Substitutions in a nanobody against a bacterial plasmid stabilization protein

The starting design is a 126-residue nanobody that sits against its target, a bacterial plasmid stabilization protein, mainly through its CDR2 and CDR3 loops. All structures here are models, and every verdict on binding is a prediction drawn from them, with nothing measured.

Target sequence: MTVQFHPDAELEFKKAIEYYEQQERGLGIKFSGEVKRVLERIRINPTAWTSISKNLRRSLTNRFPYGILYHYSEANNIIYVVAVMHLHKEPKYWRDRME

Starting nanobody: QVQLQESGGGLVAAGGSLRLSCAASGNISSINAMGWYRQAPGKERELVASIIIADLTDYADSVKGRFTISRDNAKNTVYLAMASLKPEDTAVYYCAANKRIIFGNPYSLSSPDYYWGQGTQVTVSS

Residues are numbered sequentially along each chain, without an antibody numbering scheme. CDR2 lies on the target's helices: binder I53 packs on F13, K14 and I17, L56 packs on F13, S32 and K36, and D58 forms a salt bridge with R43. In CDR3, binder R100 pairs with target E10, I101 rests on F5 and E10, and F103 meets the strand at V3. From CDR1, N32 hydrogen bonds to target K14. Each trial is compared with the baseline, the best design up to that point.

Trial 1, I101F in CDR3, is predicted to be strongly damaging. The isoleucine packs on target F5 and E10, with a backbone hydrogen bond to E10. Phenylalanine keeps these, reaches F13 and K14, and adds a backbone hydrogen bond with F5. The added contacts do not explain the loss, though the ring may fit the space poorly.

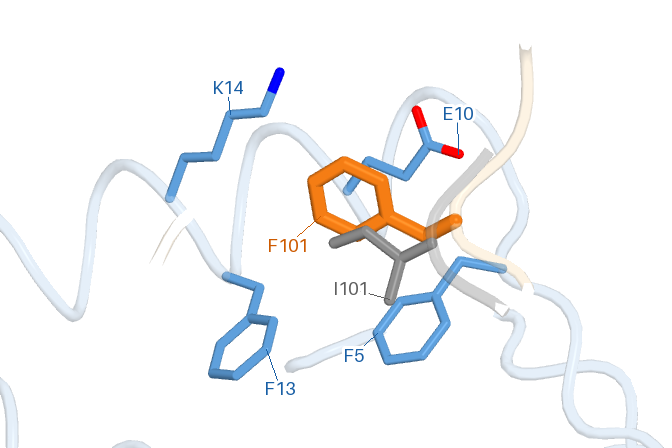
I101F beside target F5, E10, F13 and K14, with the old side chain in gray, the new one in orange and target residues in blue. Each close-up shows one of several predicted models, with close polar atoms joined by dashes; some don't hold up in repeat predictions, and the text doesn't count them.

In trial 2, D58E in CDR2, predicted affinity increases. The aspartate bridges to target R43 but lies close to the like charge of E40. Glutamate keeps the bridge without that close approach in this model, perhaps because its extra methylene lets the carboxylate settle more comfortably. Elsewhere, binder Y107 gains target Q4 and binder I102 leaves T2. D58E joins the baseline.

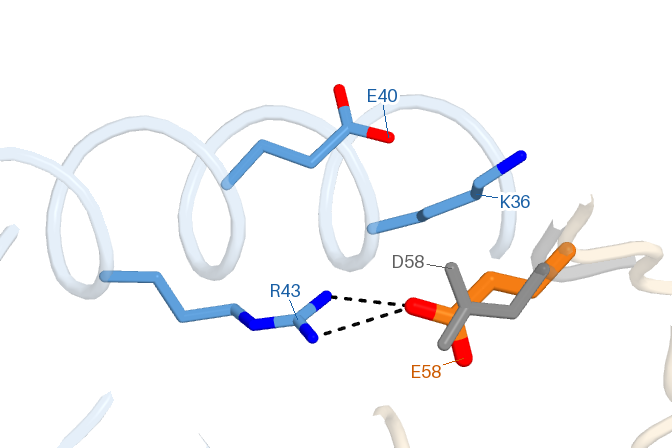
D58E with target K36, E40 and R43.

Trial 3 makes F103V in CDR3, and predicted affinity decreases sharply. The phenylalanine forms a backbone hydrogen bond with target V3 and packs on V3, F5 and L39, a hydrophobic patch spanning strand and helix. With valine, the model cannot place the nanobody reliably. A side chain this short probably leaves the patch unfilled.

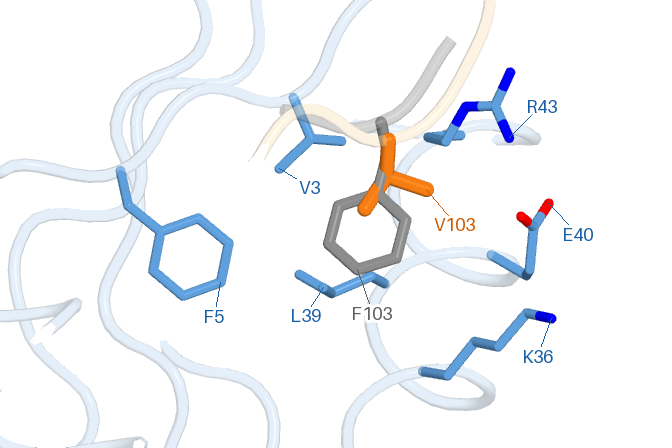
F103V with target V3, F5, L39 and nearby helix residues.

D113G, the CDR3 substitution of trial 4, is predicted to be very damaging. The aspartate only grazes target Q4, glycine makes no lasting contact, and binder Y107 loses its packing on Q4. So little direct contact hardly accounts for the drop. Aspartate may help hold the loop's shape, which a flexible glycine would loosen.

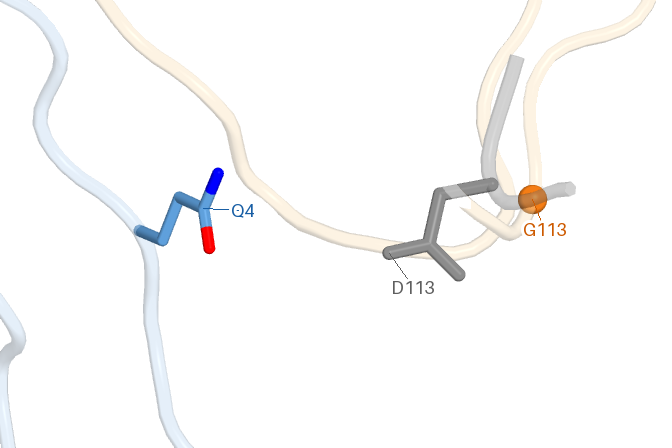
D113G near target Q4.

With F103E in trial 5, predicted affinity falls steeply. No dependable binding position emerges to replace the one in which the ring covers target V3, F5 and L39. Burying a carboxylate among those nonpolar side chains would be costly, which is a likely reason.

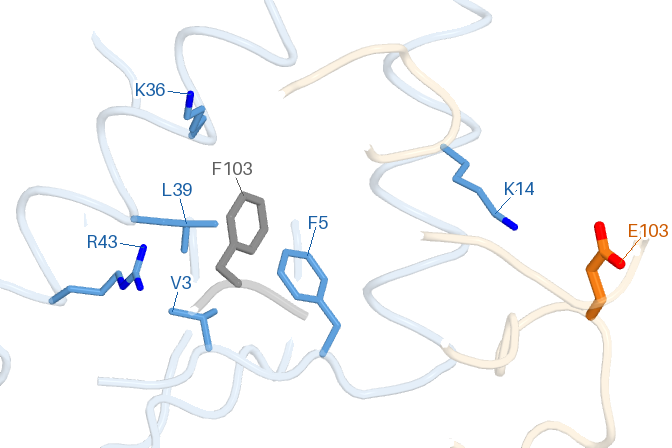
F103E laid onto the earlier design's pose, with target V3, F5, L39 and their neighbors.

Trial 6, R100H in CDR3, is predicted to be damaging. Arginine packs on target P7 and E10 and forms a salt bridge with E10. Histidine retains only a hydrogen bond to E10, while binder I101 picks up F13. Shorter and mostly uncharged, histidine appears to replace neither the ion pair nor the packing.

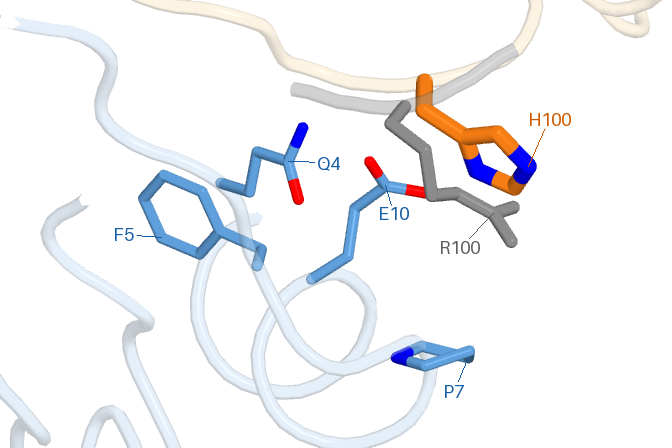
R100H with target Q4, F5, P7 and E10.

For L56R in CDR2, trial 7, the predicted decrease in affinity is large. Leucine lies between target F13, S32 and K36, whereas the arginine variant has no trustworthy placement on the target. A positive charge is plausibly unwelcome against the ring of F13 and next to the positive K36.

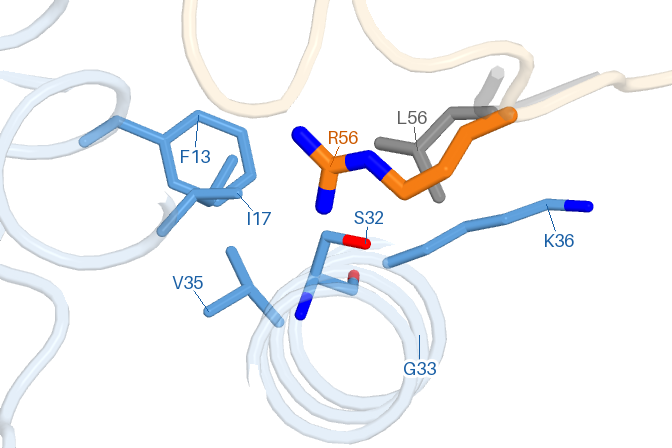
L56R laid onto the earlier design's pose, with target F13, S32, K36 and surrounding residues.

Trial 8 brings Y107V in CDR3, which is predicted to be advantageous. In the baseline, the tyrosine packs on target T2 and Q4. Valine keeps T2 and exchanges Q4 for the strand residue I78, and binder I102 regains T2. A compact hydrophobic side chain may suit I78 and let the loop settle against the start of the target chain. The baseline now carries D58E/Y107V.

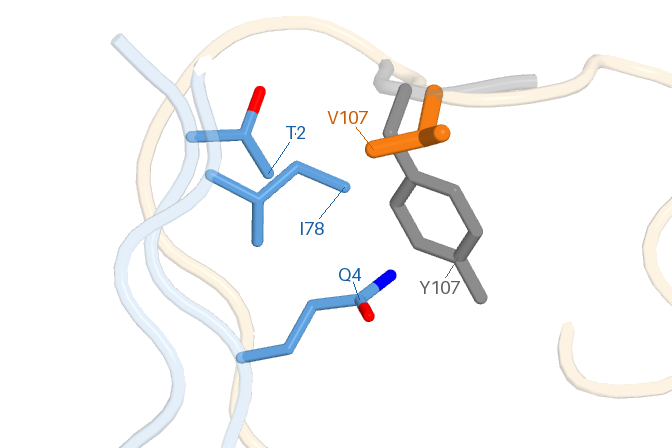
Y107V with target T2, Q4 and I78.

L56Q, in trial 9, lowers predicted affinity greatly. Glutamine still packs on target S32 and K36 and adds a hydrogen bond to S32, but gives up leucine's contact with F13. Binder I53 gains I17 and I101 gains F13, while R100 loses packing on E10 and I101 loses the backbone bond to F5 that it has in this baseline. The new polar contact seems a poor trade for hydrophobic packing on F13.

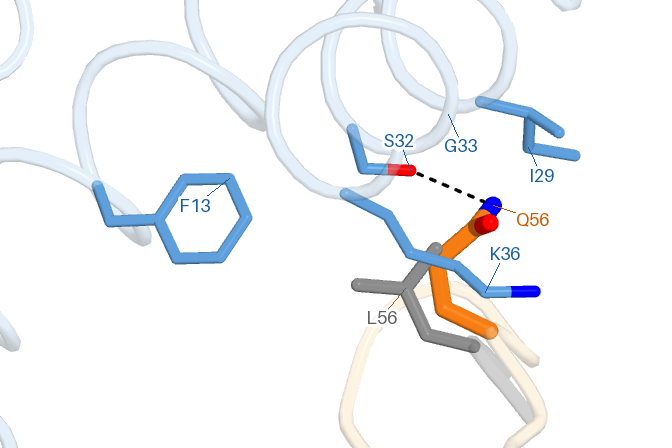
L56Q with target F13, S32, K36 and adjacent residues.

Trial 10 is F103I, and the substitution is predicted to be severely damaging. Isoleucine preserves the backbone bond and packing at target V3 but reaches neither F5 nor L39. Binder I101 also loses its backbone bond with F5 and I102 leaves T2 and Q4, although I53 gains I17. Hydrophobicity alone looks insufficient without the ring's reach.

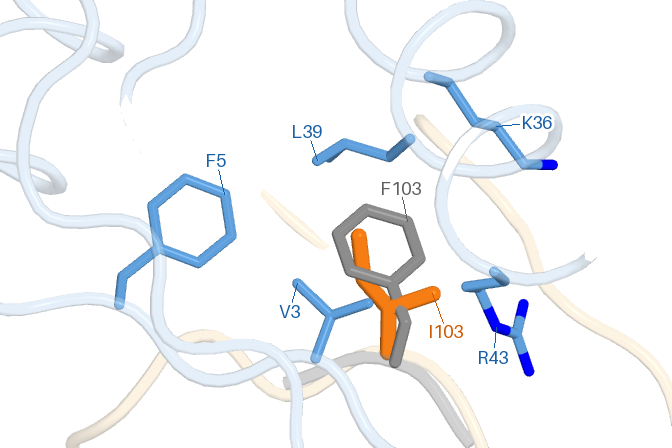
F103I with target V3, F5, K36, L39 and R43.

In trial 11, F103Y, predicted affinity drops a long way. Tyrosine keeps both interactions with target V3, but packs on R43 in place of F5 and L39. It differs only by a hydroxyl, so that polar tip probably steers the ring out of the hydrophobic patch.

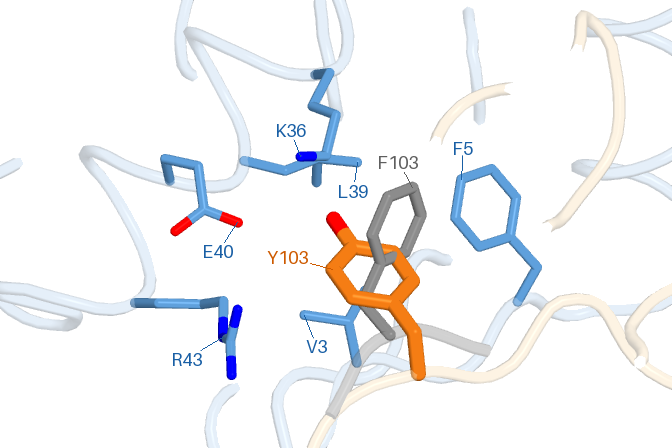
F103Y with target V3, F5, L39, R43 and nearby residues.

I101L in trial 12 is predicted to be highly damaging. Leucine keeps the packing on target F5 and E10 and the backbone bond to E10. It adds F13 but loses the backbone bond with F5, and binder I53 gains I17. Phenylalanine had that bond and also fared badly, so its loss cannot explain both results. Both replacements lack isoleucine's branch next to the backbone, which may matter for the loop's shape.

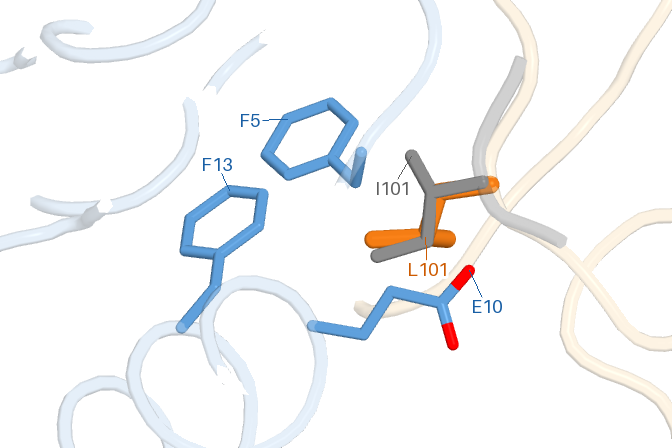
I101L with target F5, E10 and F13.

Trial 13, F103Q, produces a large decrease in predicted affinity. The baseline's contacts with target V3, F5 and L39 give way to a complex the model cannot settle on. Glutamine is neutral, so charge is unlikely to be the only problem with glutamate here. The patch seems to need a broad nonpolar surface.

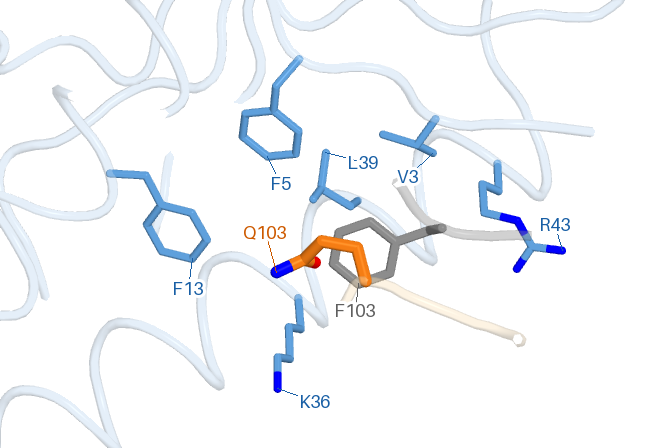
F103Q with target V3, F5, F13, L39 and neighboring residues.

R100K, tested in trial 14, is predicted to be badly damaging. Arginine packs on target E10 and bridges to it, while lysine only brushes it. Binder I101 loses its backbone bond with F5 and I102 leaves T2 and Q4, as I53 gains I17 and I101 gains F13. Together with histidine, this suggests that the site depends on arginine's reach and flat guanidinium group as well as its charge.

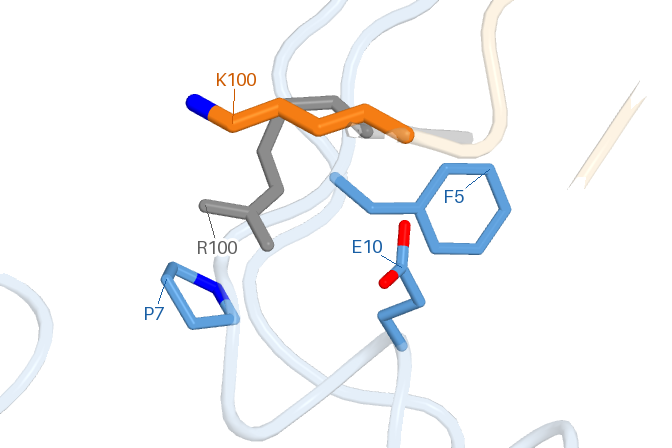
R100K with target F5, P7 and E10.

When trial 15 introduces L56F, predicted affinity decreases steeply. The ring keeps target K36 and reaches L39, but abandons F13 and S32. Binder F103 trades F5 for R43, and V107 loses T2. Phenylalanine may be too bulky and rigid for leucine's place, and like glutamine it fails to hold F13.

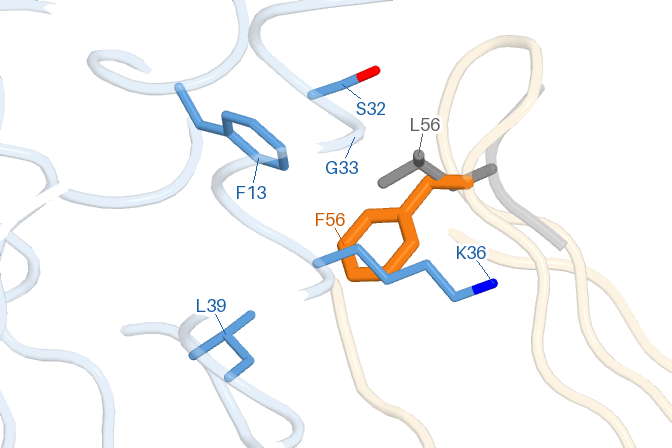
L56F with target F13, S32, G33, K36 and L39.

Trial 16, D55F in CDR2, is predicted to be advantageous. The aspartate has no consistent contact with the target, whereas phenylalanine packs on I17 and S32. Covering the hydrophobic I17 from a previously idle position probably outweighs the contacts lost elsewhere: binder L56 with K36, I102 with Q4, and F103 with F5. D55F is carried into the baseline.

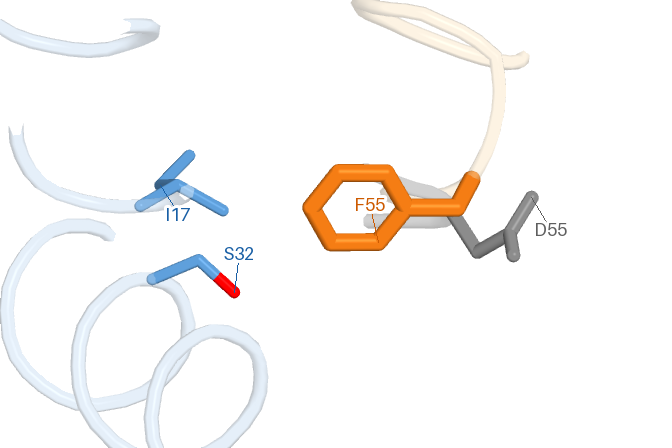
D55F with target I17 and S32.

L56M in trial 17 is predicted to be tolerated, with affinity about unchanged. Leucine packs on target F13 and S32 in this baseline, and methionine keeps both and adds K36. A flexible nonpolar chain apparently fits where the polar and aromatic replacements did not, though those were tried without F55. The baseline keeps leucine.

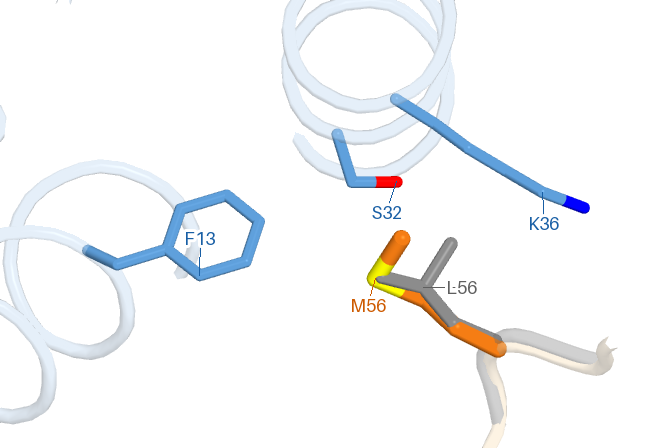
L56M with target F13, S32 and K36.

The best design overall is D55F/D58E/Y107V, with a confidently modeled interface and predicted affinity far above that of the starting design.

Final nanobody: QVQLQESGGGLVAAGGSLRLSCAASGNISSINAMGWYRQAPGKERELVASIIIAFLTEYADSVKGRFTISRDNAKNTVYLAMASLKPEDTAVYYCAANKRIIFGNPVSLSSPDYYWGQGTQVTVSS

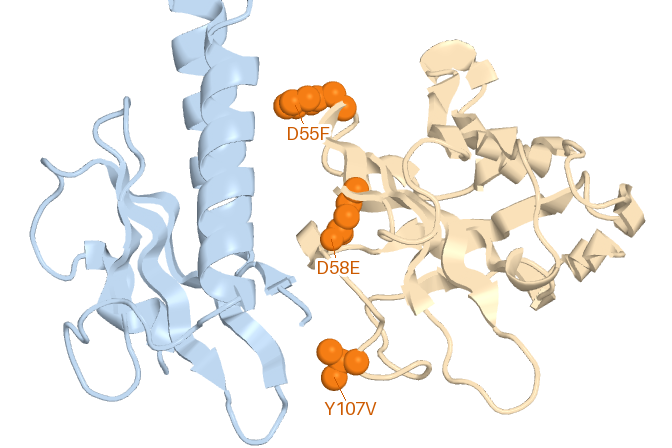
The whole final complex, with the target in pale blue, the binder in pale orange and the side chains that differ from the start as orange spheres.

Against this target, the predictions favor a closely fitted CDR3 with backbone hydrogen bonds to target V3 and F5. They favor phenylalanine at binder position 103 for the patch around V3 and L39, isoleucine at 101 against F5 and E10, and arginine at 100 to pair with E10. A compact valine at 107 suits target T2 and I78. Aspartate at 113 is preferred to glycine despite its slight contact.

On the helices, the predictions favor phenylalanine at binder position 55 over target I17 and S32, and leucine or methionine at 56 against F13. Glutamate at 58 is preferred for the bridge to R43, although it lies near target E40 again in the final model, so relief of repulsion is an uncertain explanation. The predictions argue against polar, charged or aromatic residues at 56, smaller or more polar ones at 103, and even conservative swaps at 100 and 101, where similar chemistry or extra contacts do not appear to make up for the original fit.